# Mutating a nanobody against elongation factor 1-beta

Target, elongation factor 1-beta: MGEVIIGFKIYPKAVETDLEQLRGEIGKGLPSQARVHMSRFEPIAFGLNALLMDIIIPEQGELADKVEEIIRSNANVENVEVLSQRRVLKL

Starting nanobody, numbered sequentially along the chain: QVQLVESGGGLVQAGGSLRLSCAASGRTDSIEAVGWFRQAPGKERDIVAAILLRLGIAYYADSVKGRFTISRDNAKNTVYLQMNSLKPEDTAVYYCNAHRWNFDTGEFENSWGQGTQVTVSS

Here is the predicted structure of the unmutated complex.
Amino acid sequence: MGEVIIGFKIYPKAVETDLEQLRGEIGKGLPSQARVHMSRFEPIAFGLNALLMDIIIPEQGELADKVEEIIRSNANVENVEVLSQRRVLKL
Amino acid sequence: QVQLVESGGGLVQAGGSLRLSCAASGRTDSIEAVGWFRQAPGKERDIVAAILLRLGIAYYADSVKGRFTISRDNAKNTVYLQMNSLKPEDTAVYYCNAHRWNFDTGEFENSWGQGTQVTVSS
């Protein structure tokens, strides 16, 4: 019914982590109800970048926590933060 | 503003250890990351290790993984680089850098220390 957009900031395991490849891996690992709305790389410091991914999911129970855990469990992810969560209300 | 003072460099034999310190003063609450860099003669200044202060996440160059550890002591506003199993290739001037938010300009800025010499003899 309703959907939410969740913004994740994803910290790679290493400076040399291929963020294009990481983005692809995370996208393929998402549950079928989730889709990537947008993604970009954001500089953190010293040539290190974070991967930002906005992910749309249905407003269903624990699906947001499941998505976060899928991201966090990726071998090339050191940490993940939720930057934003926004409900999309359709008329 | 932020001021950085490095210490702990010196002469050490291969296989030895040193601990570098980067003491920060001033607007230290504006610092988001601290990095250690090194520059050997005739080479570019390269990152060695970095720590993201809010989350405590550390990153390392491949050449130092398993031998160097970056850490922090928030009470002392100090970041350390523990260097173990030192090799002659580690000989360089080591610099710390604070990546910080400048509230007056609304921009991130990098502040450098003056550097400390590490010399590893064979």
């Amino acid at each position: 019914m309703g959907e939410v957009i969740i913004g994740f900031k994803i910290y790679p395991k290493a400076v040399e982590t291929d963020l294009e490849q990481l983005r692809g891996e995370i996208g393929k690992g998402l549950p079928s109800q989730a889709r990537v709305h947008m993604s970009r790389f954001e500089p953190i410091a010293f040539g290190l970048n974070a991967l930002l991914m906005d992910i749309i999911i249905p407003e269903q129970g624990e699906l947001a926590d499941k998505v976060e855990e899928i991201i966090r469990s990726n071998a090339n992810v050191e940490n993940v933060e939720v930057l934003s969560q926004r409900r999309v209300l359709k008329l | 503003q932020v001021q950085l003072v490095e210490s702990g460099g010196g002469l050490v034999q291969a296989g030895g250890s040193l601990r570098l310190s980067c003491a920060a003063s001033g607007r230290t609450d504006s610092i988001e990351a601290v990095g250690w860099f090194r520059q050997a003669p005739g080479k570019e200044r390269d990152i060695v290790a970095a720590i993201l202060l809010r989350l405590g996440i550390a990153y390392y160059a491949d050449s130092v993984k398993g031998r160097f550890t970056i850490s922090r002591d928030n009470a002392k506003n100090t970041v350390y680089l523990q260097m173990n199993s030192l090799k002659p290739e580690d000989t360089a001037v080591y610099y710390c850098n604070a990546h910080r938010w400048n509230f007056d300009t609304g921009e991130f800025e990098n502040s450098w220390g003056q550097g400390t010499q590490v010399t590893v003899s064979s």

Every structure here is computed, and every binding verdict is a prediction from a modeled interface, not a measurement.

## Around the target's Val15 and Phe46

Round 1. Is Y59I predicted to make a better, worse or equivalent binder?

Prediction: Better. In the nanobody's CDR2, Tyr59 hydrogen-bonds to the target's Pro12 backbone and lies against Lys13, Ala14, Val15 and Leu48. Isoleucine keeps only the nonpolar contacts, while binder Tyr60 gains a backbone hydrogen bond with Val15. The smaller side chain probably lets the backbones meet. This variant becomes the template, the best design so far.

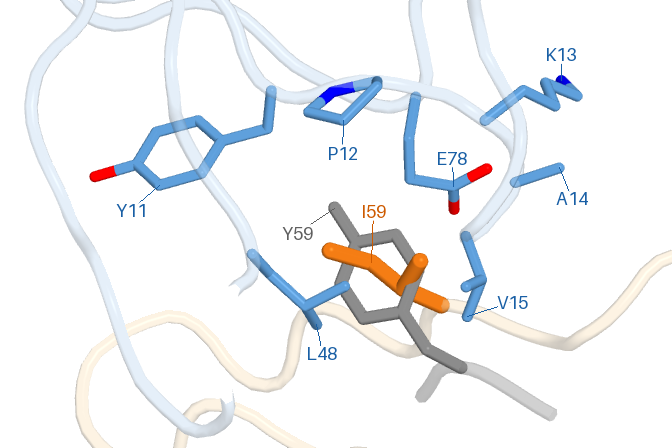
Y59I near target Pro12, Val15 and Leu48, with the old side chain gray, the new one orange and target residues blue. The close-ups each come from a single predicted structure, whose polar contacts are dashed; the discussion ignores those that don't recur across predictions.

Round 2. Which way does predicted affinity move with G35M/A58T?

Prediction: Upward. In CDR1, Gly35 only grazes target Phe46, whereas methionine reaches both Ala45 and Phe46, plausibly filling a hydrophobic gap. Binder Asn110 and Trp112 also meet Phe46, as Ala33 and Ile47 let go. CDR2 position 58 skims target Glu78 either way. Both mutations join the template.

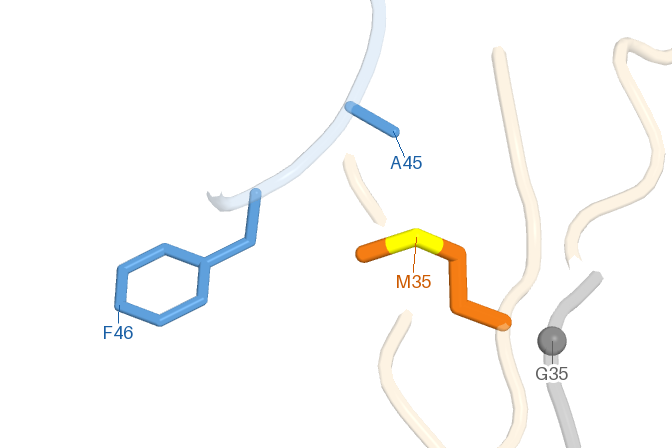
G35M beside target Ala45 and Phe46.

Round 3. Would N110D hurt how the nanobody sticks to its target?

Prediction: No, likely no real effect. Asparagine and aspartate at this CDR3 position both rest against target Phe46, suggesting that their shared shape matters more than charge. The template keeps Asn110.

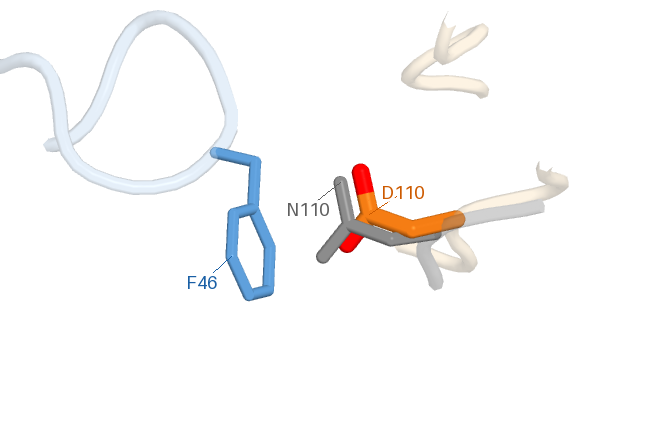
N110D beside target Phe46.

## CDR2 and its surroundings

Round 4. With R54K/I57T, would you expect a stronger or weaker binder?

Prediction: Much weaker. Binder Arg54 forms a salt bridge with target Glu81, which lysine here merely touches. Ile57 lies against target Tyr11 and Asn79, while the smaller, more polar threonine only brushes Glu78. Either loss could matter, and the template stays.

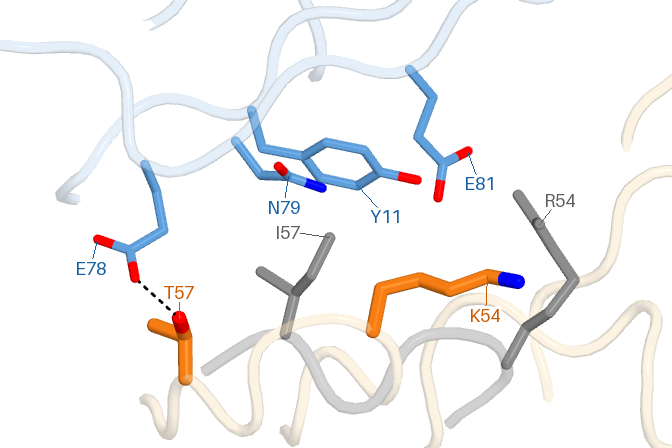
R54K/I57T with target Tyr11, Glu78, Asn79 and Glu81.

Round 5. Would swapping the template for M35G/I59Y improve predicted binding?

Prediction: No, a setback. Both positions revert to their starting residues. Glycine gives up methionine's hold on target Ala45 and Phe46. Tyrosine regains its bond to target Pro12, but binder Tyr60 loses its backbone bond with Val15, mirroring round 1.

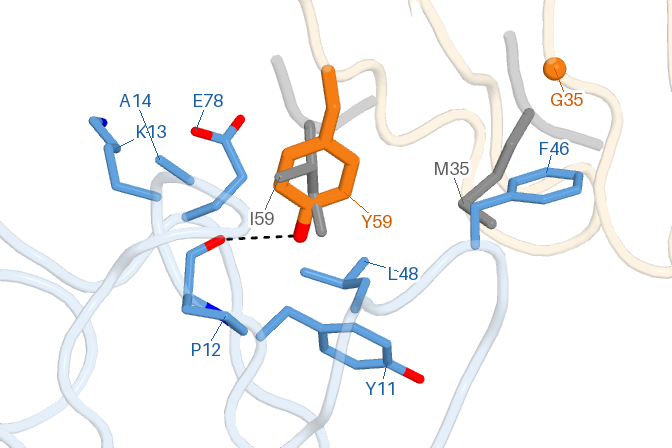
M35G/I59Y with target Pro12, Ala14, Phe46 and Leu48.

Round 6. Is predicted binding lower or higher after R54V/I59M?

Prediction: Far lower. Valine touches target Tyr11 and Glu81 but has no charge for a salt bridge. The nanobody adopts a different pose, with Met59 against target Phe46, away from the Pro12, Ala14 and Val15 patch that Ile59 covers.

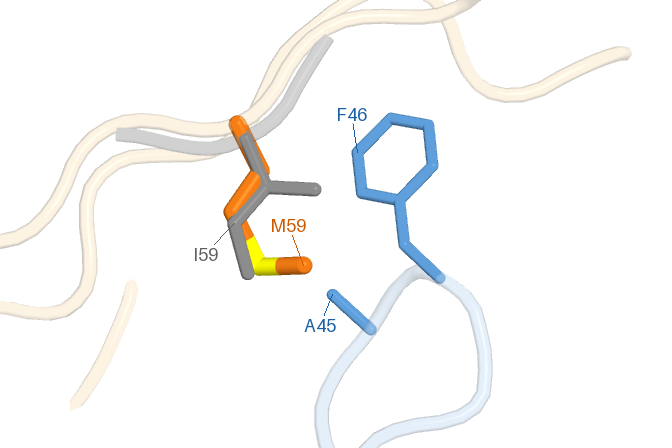
I59M near target Ala45 and Phe46, with the old binder laid onto the new pose.

Round 7. Does L52R/N97K rate as better, worse or equivalent?

Prediction: Far worse. Binder Leu52 nestles against target Tyr11 and Ile44, and Asn97 in CDR3 sits at the edge of Phe46. The variant has no reliable docked position. Long, charged side chains may be hard to accommodate on these hydrophobic surfaces.

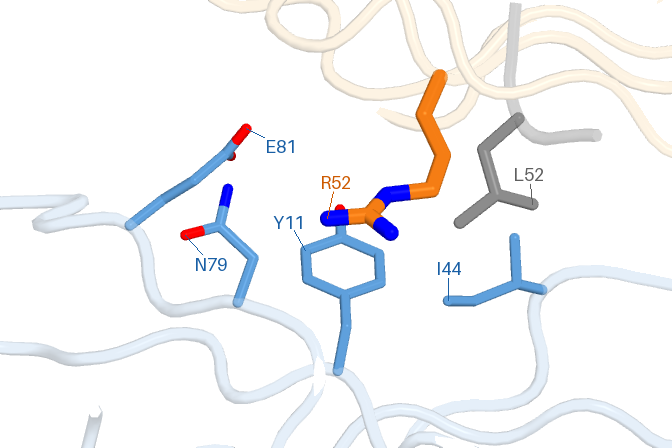
L52R with target Tyr11, Ile44, Asn79 and Glu81.

Round 8. Where does L52V/I59V take the modeled affinity?

Prediction: Sharply downward. Both side chains stay hydrophobic but lose a carbon, and no convincing complex emerges. Valine may be too short to reach target Tyr11 and Ile44 from position 52, or Pro12, Ala14 and Val15 from position 59.

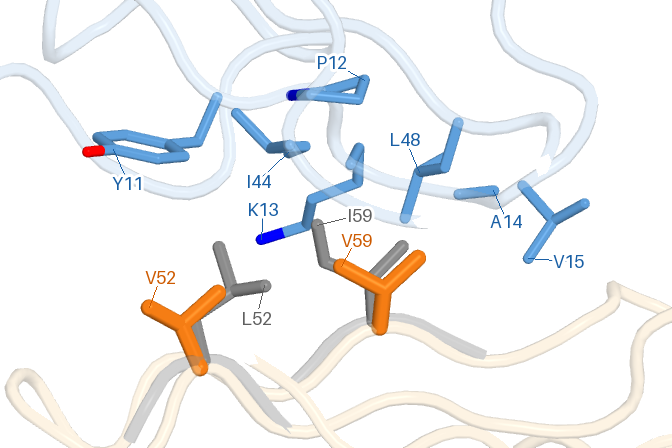
L52V/I59V laid onto the earlier pose, with target Tyr11, Pro12, Val15 and Ile44.

Round 9. Would I57N/I59M be expected to harm binding?

Prediction: Yes, badly. Polar asparagine replaces the isoleucine against target Tyr11 and Asn79, and flexible methionine replaces the one against Pro12, Ala14 and Val15. The binding mode becomes uncertain, so there are no new contacts to show which change is responsible.

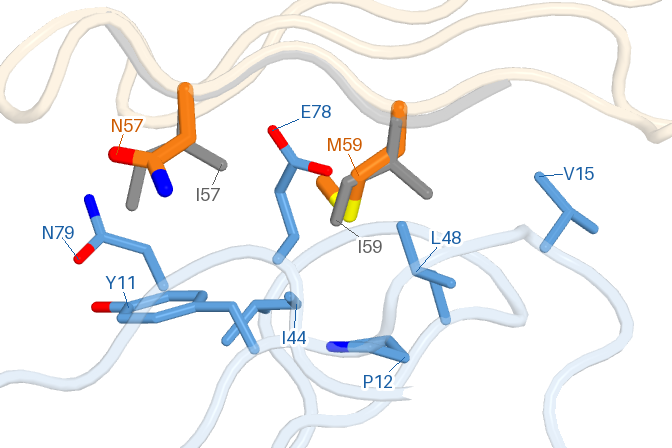
I57N/I59M laid onto the earlier pose, with target Tyr11, Pro12, Val15 and Asn79.

Round 10. If R54L/L55K were made, would the modeled binder be stronger or weaker?

Prediction: Weaker. Leu54 loses the salt bridge to target Glu81 and finds no lasting partner. Lys55 gives up leucine's contact with target Tyr11 and only grazes Glu81. Moving the positive charge one position along apparently cannot replace the bridge.

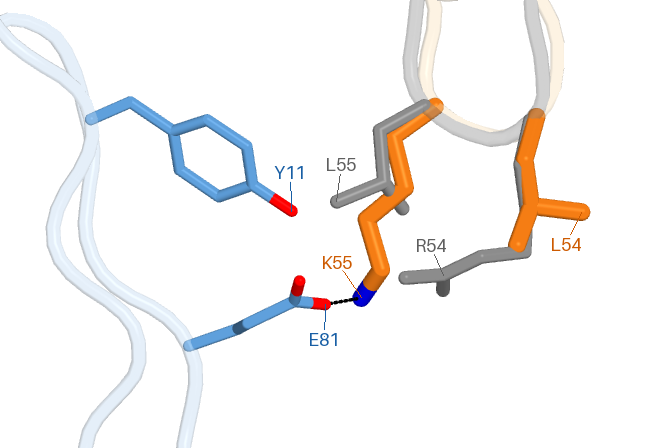
R54L/L55K with target Tyr11 and Glu81.

Round 11. Would R54Y/N110Q be an improvement on the template?

Prediction: No, a large setback. Gln110 touches target Phe46 as asparagine does, but uncharged Tyr54 makes only glancing contact with Glu81. The lost salt bridge is the likelier cause.

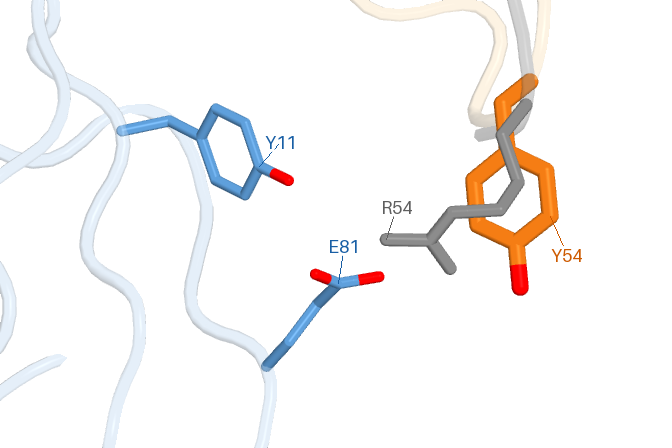
R54Y with target Tyr11 and Glu81.

Round 12. Does R54K/I59Y leave predicted binding lower or higher?

Prediction: Lower. This time lysine does bridge to target Glu81. Tyr59 again bonds to target Pro12, and again binder Tyr60 loses its backbone bond with Val15. Given round 1, tyrosine could explain the drop, though lysine may contribute.

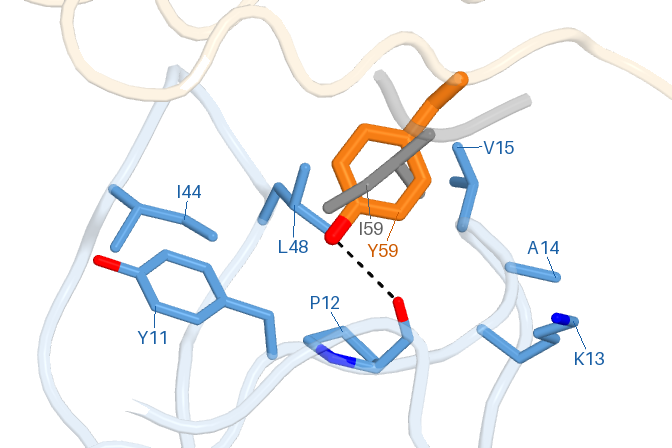
I59Y with target Pro12, Lys13, Ala14, Val15 and Leu48.

## The CDRs along the target's Ile44, Ala45 and Phe46

Round 13. How does A33L/T58E compare: better, worse or equivalent?

Prediction: Far worse. Ala33 in CDR1 lightly touches target Ile44 and Ala45, and binder Thr58 skims Glu78. The variant settles into no dependable pose. Leucine may crowd its site, or the new glutamate may repel Glu78.

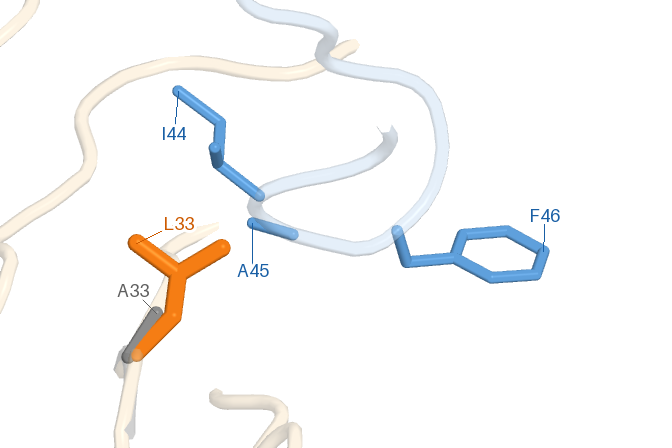
A33L laid onto the earlier pose, with target Ile44, Ala45 and Phe46.

Round 14. In which direction does M35D/N97D shift predicted affinity?

Prediction: Steeply downward. Asp35 keeps methionine's contact with target Ala45 but loses Phe46, as does binder Trp112. Position 97 still only brushes that ring. Shielding negative charges from water beside a nonpolar residue is probably costly.

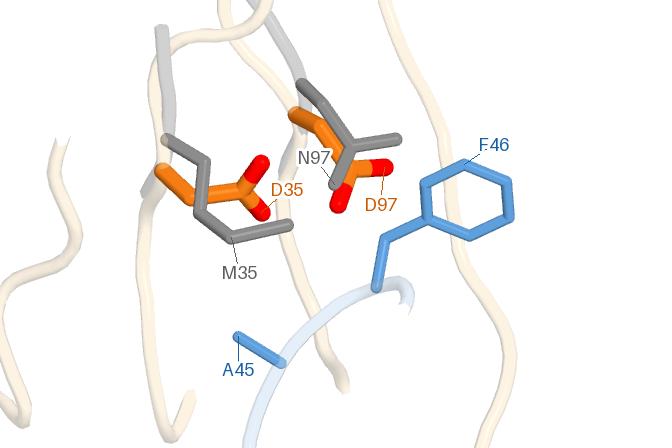
M35D/N97D with target Ala45 and Phe46.

Round 15. Would A33L/I59V hurt the modeled interaction?

Prediction: Yes, severely. This adds bulk beside target Ile44 and Ala45 and trims it beside Pro12, Ala14 and Val15. No trustworthy pose results, as with each mutation's earlier pairing, but neither has been tested alone.

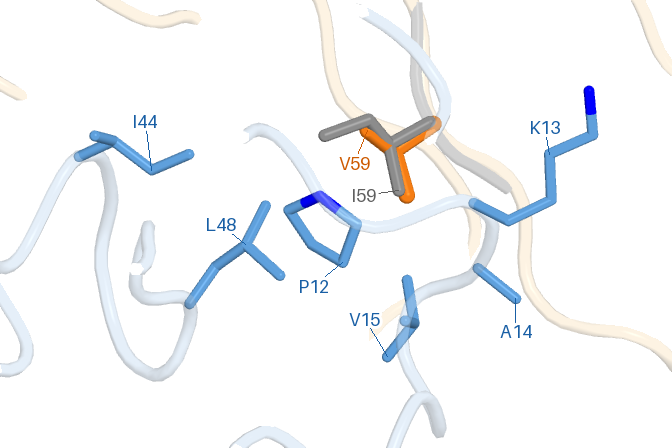
I59V laid onto the earlier pose, with target Pro12, Ala14, Val15 and Leu48.

Round 16. Would you expect E32K/H99Y to give a stronger or weaker binder?

Prediction: Stronger. In CDR3, His99 touches target Ala45, while the larger tyrosine ring covers Ile44 too. Binder Ile59 also picks up target Leu48. CDR1 position 32 has no consistent contact before or after, so the added hydrophobic packing is the more visible explanation, though the charge reversal could help. Both mutations enter the template.

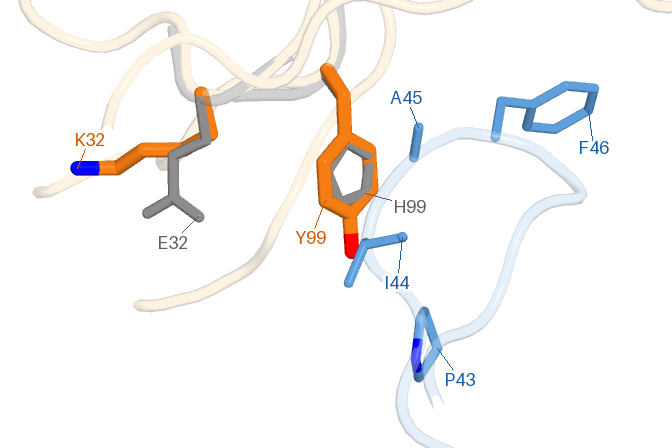
E32K/H99Y with target Pro43, Ile44, Ala45 and Phe46.

Round 17. Would trading the template for L52Y/R54H improve predicted binding?

Prediction: No, a major setback. Tyr52 keeps leucine's contact with target Tyr11 but loses Ile44. His54, shorter than arginine and mostly neutral, scarcely reaches target Glu81. The pair gives up both packing and the salt bridge.

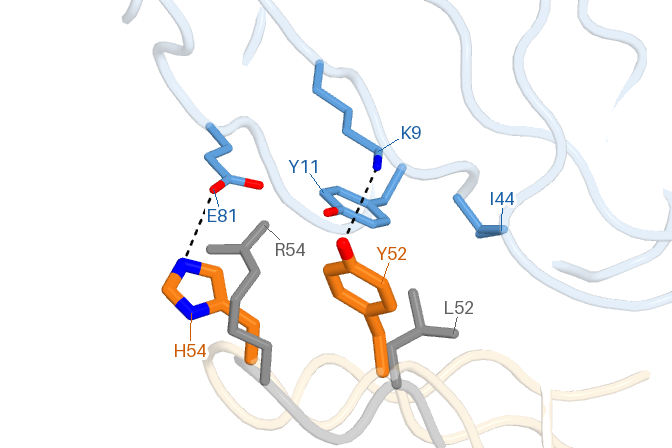
L52Y/R54H with target Tyr11, Ile44 and Glu81.

Round 18. After L55Q/Y99W, is modeled binding lower or higher?

Prediction: Neither; essentially the same. Gln55 trades leucine's contact with target Glu81 for a hydrogen bond to Tyr11. Trp99 extends tyrosine's footprint to target Pro43 and Phe46. The contacts don't explain why this brings no gain, and the template stays.

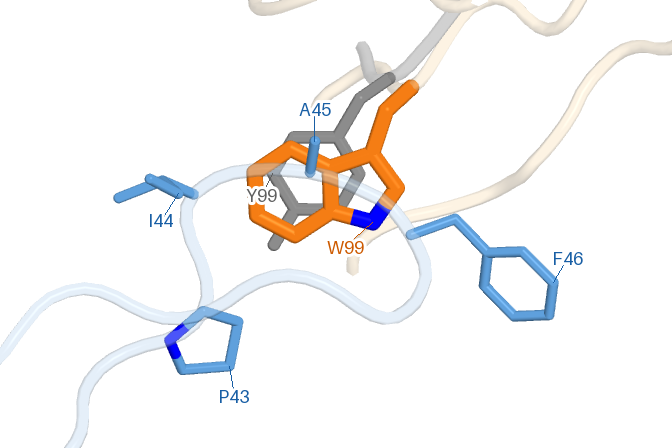
Y99W with target Pro43, Ile44, Ala45 and Phe46.

## What this target wants

The best design is the round 16 template, carrying E32K/G35M/A58T/Y59I/H99Y. It has a confidently modeled interface and is predicted to bind far better than the start.

Final sequence: QVQLVESGGGLVQAGGSLRLSCAASGRTDSIKAVMWFRQAPGKERDIVAAILLRLGITIYADSVKGRFTISRDNAKNTVYLQMNSLKPEDTAVYYCNAYRWNFDTGEFENSWGQGTQVTVSS

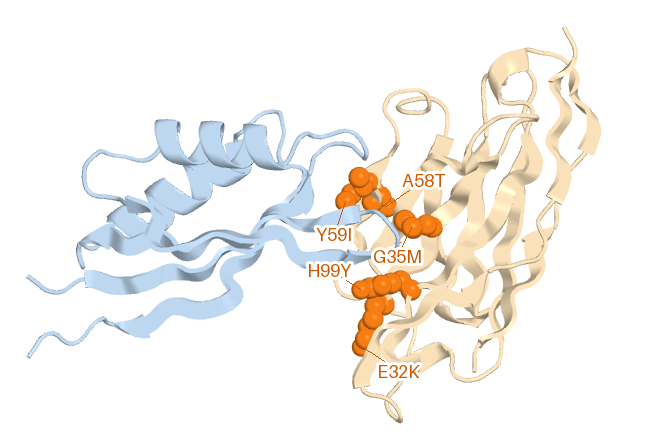
The final complex, with the target pale blue, the binder pale orange and side chains that differ from the start as orange spheres.

The predictions favor hydrophobic cover for the target's Ile44, Ala45 and Phe46: methionine at binder position 35 and a large aromatic at 99, supported by Phe37 and Trp112. Binder position 110 accepts asparagine or aspartate.

In CDR2, they favor Leu52 and Ile57 against target Tyr11, and arginine at 54 to pair with Glu81. Isoleucine at 59, the only gain traced to a single mutation, fits the target's Pro12, Ala14, Val15 and Leu48 and appears to let binder Tyr60 bond to Val15.

They argue against uncharged residues at binder position 54, charges at 35 or 97, polar residues at 57, leucine at 33, and resizing or reshaping 52 and 59. Most of these warnings come from paired mutations, so individual blame remains an inference.